Engineer: The target is the DUF4279 domain-containing protein from Paraburkholderia youngii: MNVHQLAHASFSIAGDDLDPDVWTRYFGVSPDTAIVKGKRFLTPSGRLSSVPGRTGVWGVRSKAAVHSDSLEPHLRYLIDRLNLPRDDLRQLLADKGAQMRFFCYWDNERGDRVPDVPDDIRTMMEAMGGTVEIDEYR

The starting nanobody, numbered sequentially along its chain, is: EVQLVESGGGLVQAGGSLRLFCAASGFTFGNADMAWLRQAPGKRREWVALIMPGDITDYADSVKDRFTISRDNAKNTVSLQMNSLKPEDTAIYFCAREVDYDFDLWGQGTQVTVSS

Analyst: Every structure and outcome here is computed, and none is measured.

Engineer: The first design combines E98S and Y101S in CDR3. E98 forms a salt bridge with target R54, and Y101 rests against target A14, R54, T55, V57 and R101. What happens?

Analyst: Predicted binding is sharply reduced, and no reliable pose emerges. Serine supplies neither the charge nor the ring, though either loss could be responsible.

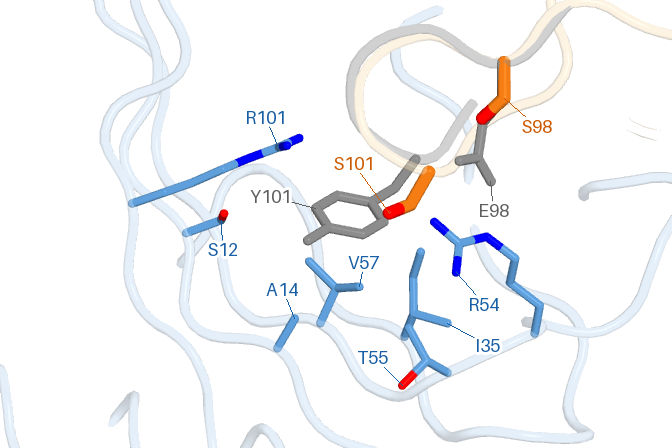
E98S and Y101S on the reference pose near target R54, V57 and R101, with old side chains gray, new ones orange and target residues blue. Each close-up shows one of several predicted models, with close polar atoms joined by dashes; the discussion ignores those that don't recur across predictions.

Engineer: What about Y101M alone, in that same patch?

Analyst: It is expected to be a much weaker binder, again without a dependable pose. Flexible methionine probably cannot replace the ring's broad, flat surface.

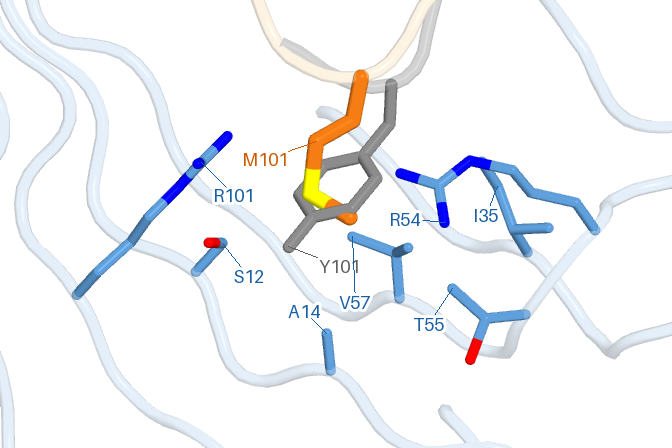
Y101M on the reference pose, beside target A14, R54 and V57.

Engineer: And Y101M with N31R? N31, in CDR1, only grazes target D135 and E136.

Analyst: The modelled interface deteriorates badly, and the pose stays uncertain. A positive charge near those acidic residues does not compensate for replacing the tyrosine.

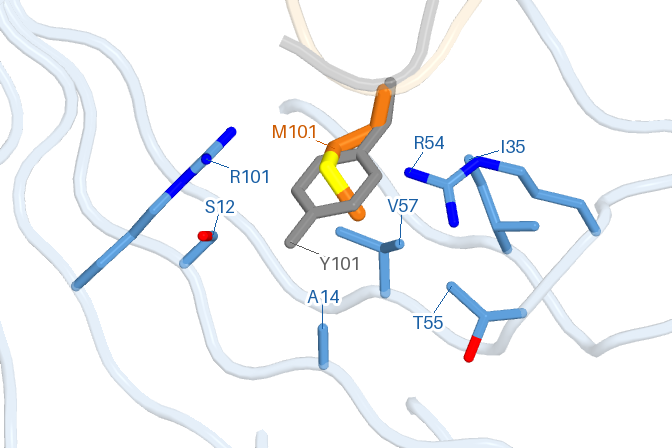
Y101M on the reference pose, near target T55, V57 and R101.

Engineer: Suppose Y101W comes with V99L, where the valine leans on target F103?

Analyst: That design is predicted to bind worse, with no trustworthy placement. Both side chains grow, so crowding is plausible, but their effects cannot be separated.

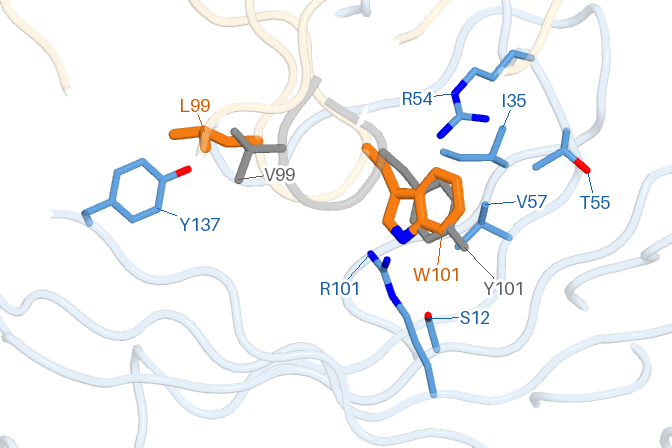
Y101W and V99L with target R54, V57, R101 and Y137.

Engineer: How does R97K fare? This CDR3 arginine just brushes target Y137.

Analyst: It is expected to enhance affinity greatly, and this design becomes the reference. K97 makes a salt bridge with target D135, and both hydrogen-bonds to Y137 and lies against it. Binder V2 and F27 also settle on Y137, and G26 gains a backbone hydrogen bond with target R138, while binder L37 and W106 leave target V51. Lysine's smaller charged tip may let the target's C-terminal segment sit closer.

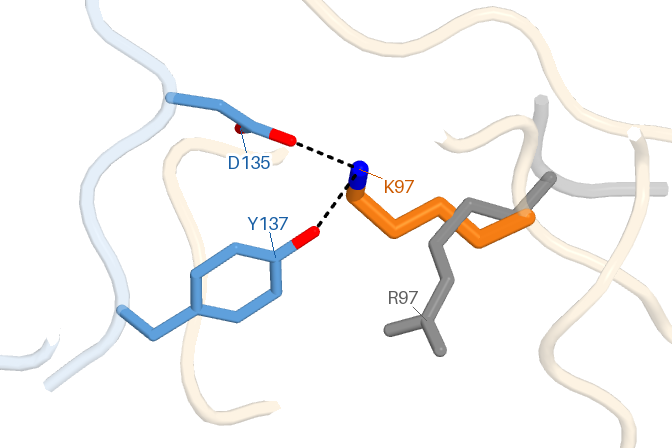
R97K beside target D135 and Y137.

Engineer: From there, what about F27Y with L105I? F27 now contacts target Y137, which L105 hardly reaches.

Analyst: Predicted binding is reduced. Y27 keeps Y137 and adds a hydrogen bond to target D135, but I105 has no lasting contact, and binder D104 loses a salt bridge with target R47. Either mutation could be responsible, and a new hydrogen bond evidently guarantees nothing.

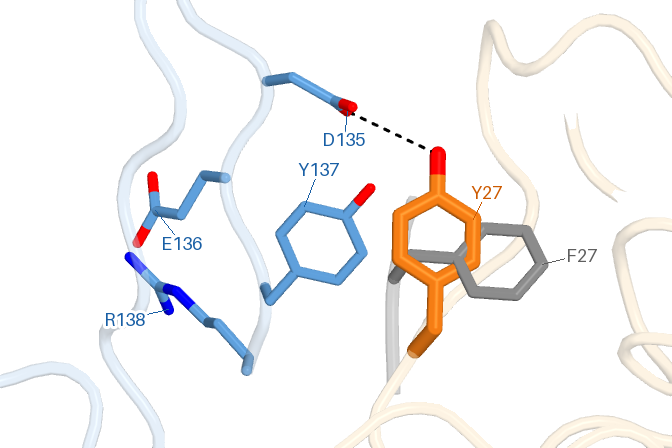
F27Y near target D135, E136, Y137 and R138.

Engineer: Next come T28I and F103Y. Binder T28 skims target E136, while binder F103 sits against target V51 and R54.

Analyst: The modelled interface improves, and both mutations carry forward. I28 forms a backbone hydrogen bond with E136 and nestles against E136 and R138. Y103 gives up R54, keeps V51 and gains a hydrogen bond to target S50 that involves the backbone. Isoleucine's preference for extended backbones may suit pairing with the target strand, but neither mutation earns credit alone.

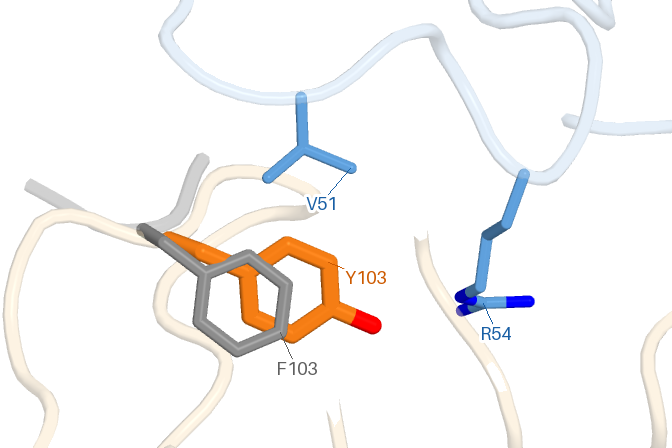
F103Y with target V51 and R54.

Engineer: Does N31S matter? In this reference, N31 lightly touches target I134.

Analyst: Predicted binding is essentially unchanged, so N31 stays. Serine makes the same marginal contact, suggesting this position contributes little.

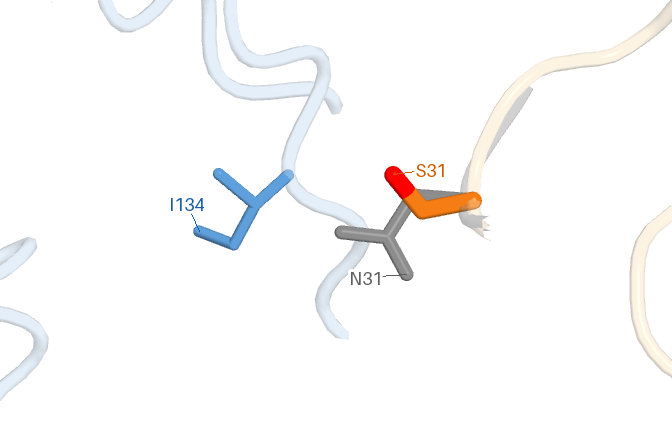
N31S near target I134.

Engineer: What about I28L with the reversion Y103F? I28 engages target E136 and R138, and Y103 target S50 and V51.

Analyst: The pair is expected to reduce affinity. L28 loses the backbone bond and only grazes E136, while binder F103 regains R54 but drops the S50 bond. Other contacts shuffle, with binder D33 switching its salt bridge from target R101 to R54. Isoleucine's shape, tyrosine's hydroxyl or both may matter.

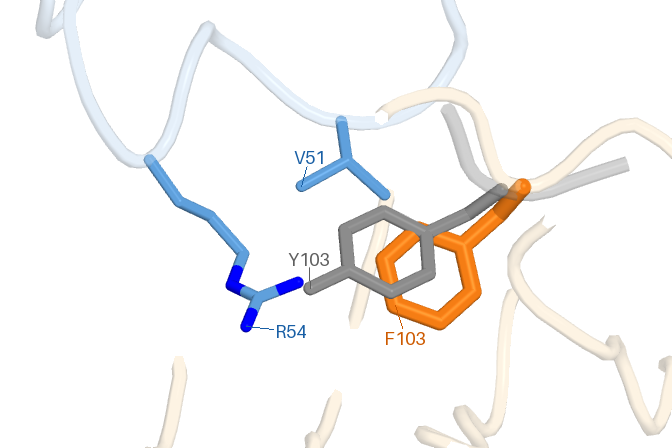
Y103F beside target V51 and R54.

Engineer: And F27L with D100S? F27 rests on target Y137. D100 hydrogen-bonds to target S10, pairs with R101 and touches target F103.

Analyst: This is predicted to bind far worse. L27 has no steady contact, and S100 scarcely reaches S10 or F103. Binder V2 leaves Y137, and the backbone bonds from G26 and I28 vanish. Two separate patches seem to loosen together.

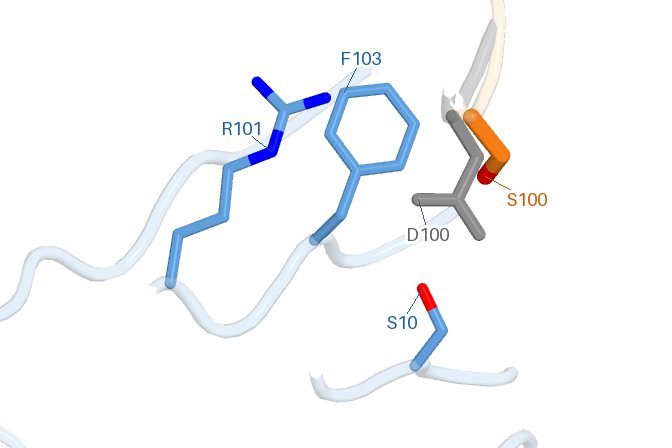
D100S with target S10, R101 and F103.

Engineer: Take I28Y with E98Q, changing the residue against target E136 and R138 and the one paired with target R54.

Analyst: The modelled interface deteriorates. Y28 retains the backbone bond but not the packing, and neutral Q98 cannot keep the salt bridge. Binder D58 pairs with R54 instead, which apparently does not make up for the losses.

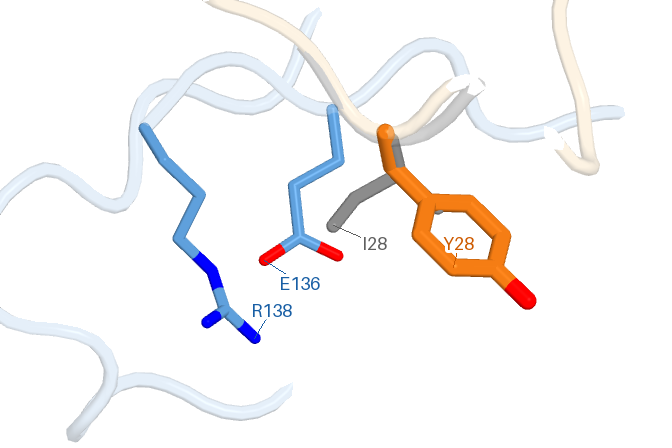
I28Y near target E136 and R138.

Engineer: What does F27L do by itself, against target Y137?

Analyst: Predicted binding is greatly reduced, so the earlier pair's decline need not come from D100S. L27 still touches Y137, but binder G26 loses its bond to target R138, and D33 its salt bridge with target R101. The phenylalanine ring probably helps position CDR1.

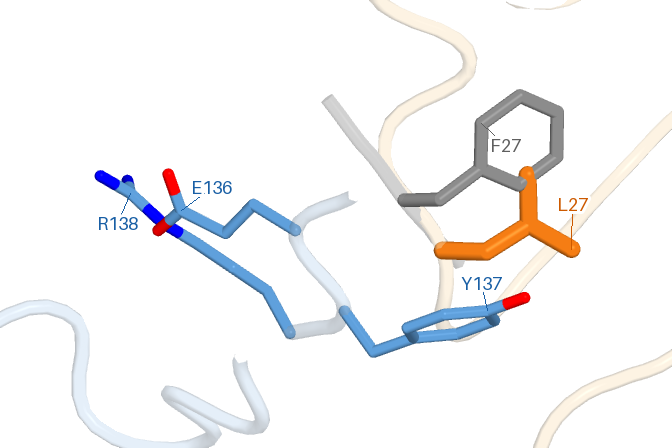
F27L with target E136, Y137 and R138.

Engineer: And Y101F, removing only the hydroxyl from the ring against target A14, R54, T55, V57 and R101?

Analyst: It is expected to be a weaker binder. F101 keeps those contacts except R54. Binder E98 swaps R54 for target R101, D33 loses R101, and V99 leaves target F103. The hydroxyl may help organize this charged neighborhood.

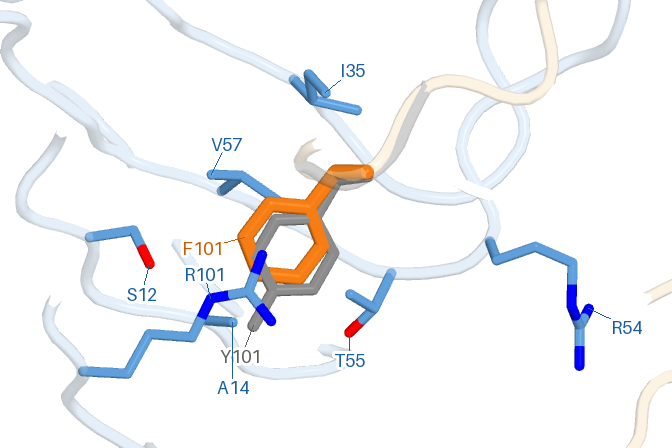
Y101F among target A14, R54, T55, V57 and R101.

Engineer: How about I28W with Y101I? I28 lies along target E136 and R138, and Y101 occupies the patch around target V57.

Analyst: Predicted binding falls steeply, and no convincing pose remains. Losing the tyrosine ring could explain that, as with methionine, leaving tryptophan's effect unknown.

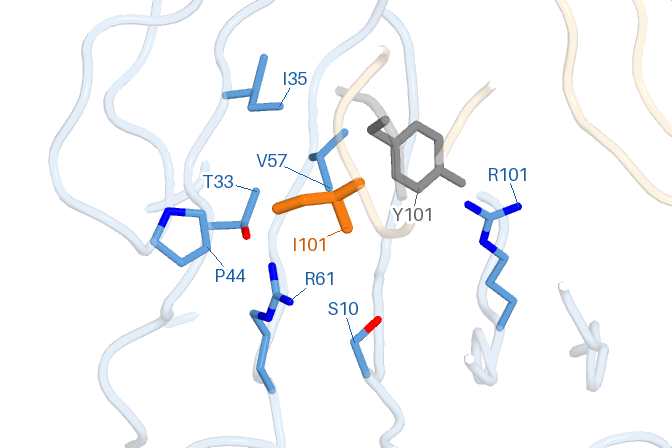
Y101I on the reference pose, near target I35, V57, R61 and R101.

Engineer: What happens with D55G and D58R in CDR2? Neither aspartate has a consistent target contact.

Analyst: The design is predicted to bind better and becomes the reference. G55 remains out of contact, and R58 merely brushes target R54. Binder D100 even loses its salt bridge with target R101, and Y103 its bond to target S50. The contacts do not explain the gain.

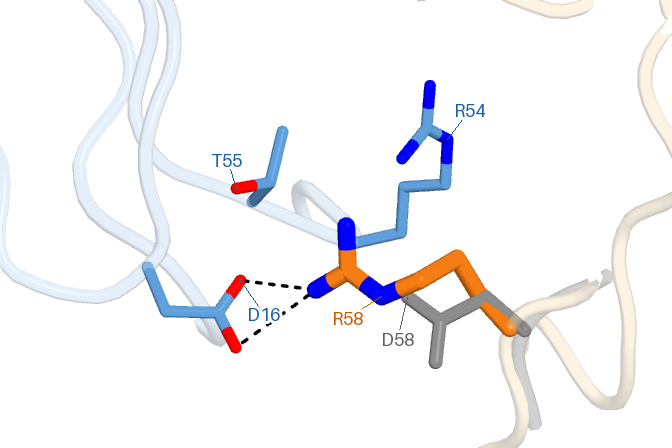
D58R near target D16, R54 and T55.

Engineer: And F27D with Y103V, replacing the rings against target Y137 and V51?

Analyst: The modelled interface deteriorates severely. D27 makes no stable contact, and V103 hardly reaches V51. Binder V2 leaves Y137 and I28 leaves target E136, although D100 regains target R101. Losing the ring at 27 fits the leucine result, but V103 may contribute.

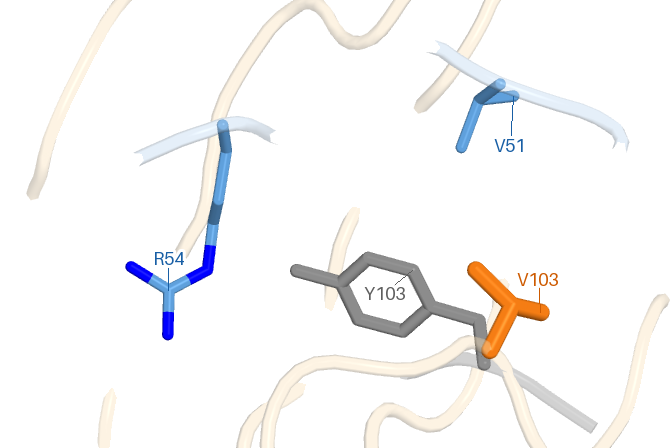
Y103V beside target V51 and R54.

Engineer: Which design comes out best overall?

Analyst: The one carrying T28I, D55G, D58R, R97K and F103Y. It has a confidently modelled interface and is expected to be a much stronger binder than the start: EVQLVESGGGLVQAGGSLRLFCAASGFIFGNADMAWLRQAPGKRREWVALIMPGGITRYADSVKDRFTISRDNAKNTVSLQMNSLKPEDTAIYFCAKEVDYDYDLWGQGTQVTVSS

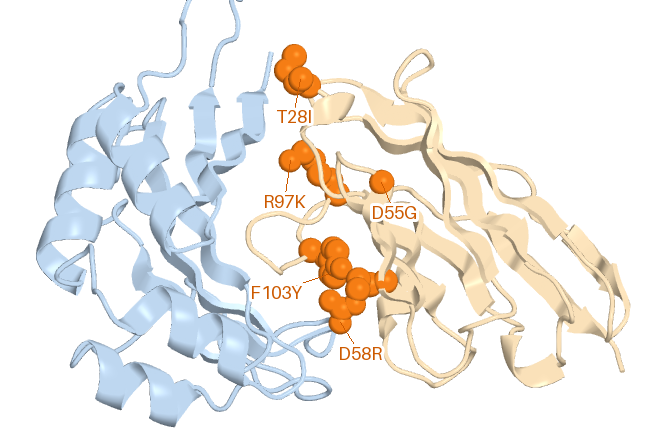
The final complex, with the target pale blue, the binder pale orange and side chains differing from the start as orange spheres.

Engineer: So what does this target want from a binder?

Analyst: The predictions favor a grip on two patches. At the target's C-terminal segment, they favor lysine at binder position 97 for D135 and Y137, and phenylalanine at 27 against Y137. Around target R54, V57 and R101, they favor tyrosine at binder position 101.

With evidence only from paired mutations, they also favor isoleucine at 28 along target E136, acidic residues at 98 and 100 near target R54 and S10, and tyrosine at 103 on target V51. G55 and R58 are favored together for unclear reasons, while position 31 tolerates serine. Above all, the predictions argue against removing the ring at 27 or replacing Y101, even with phenylalanine.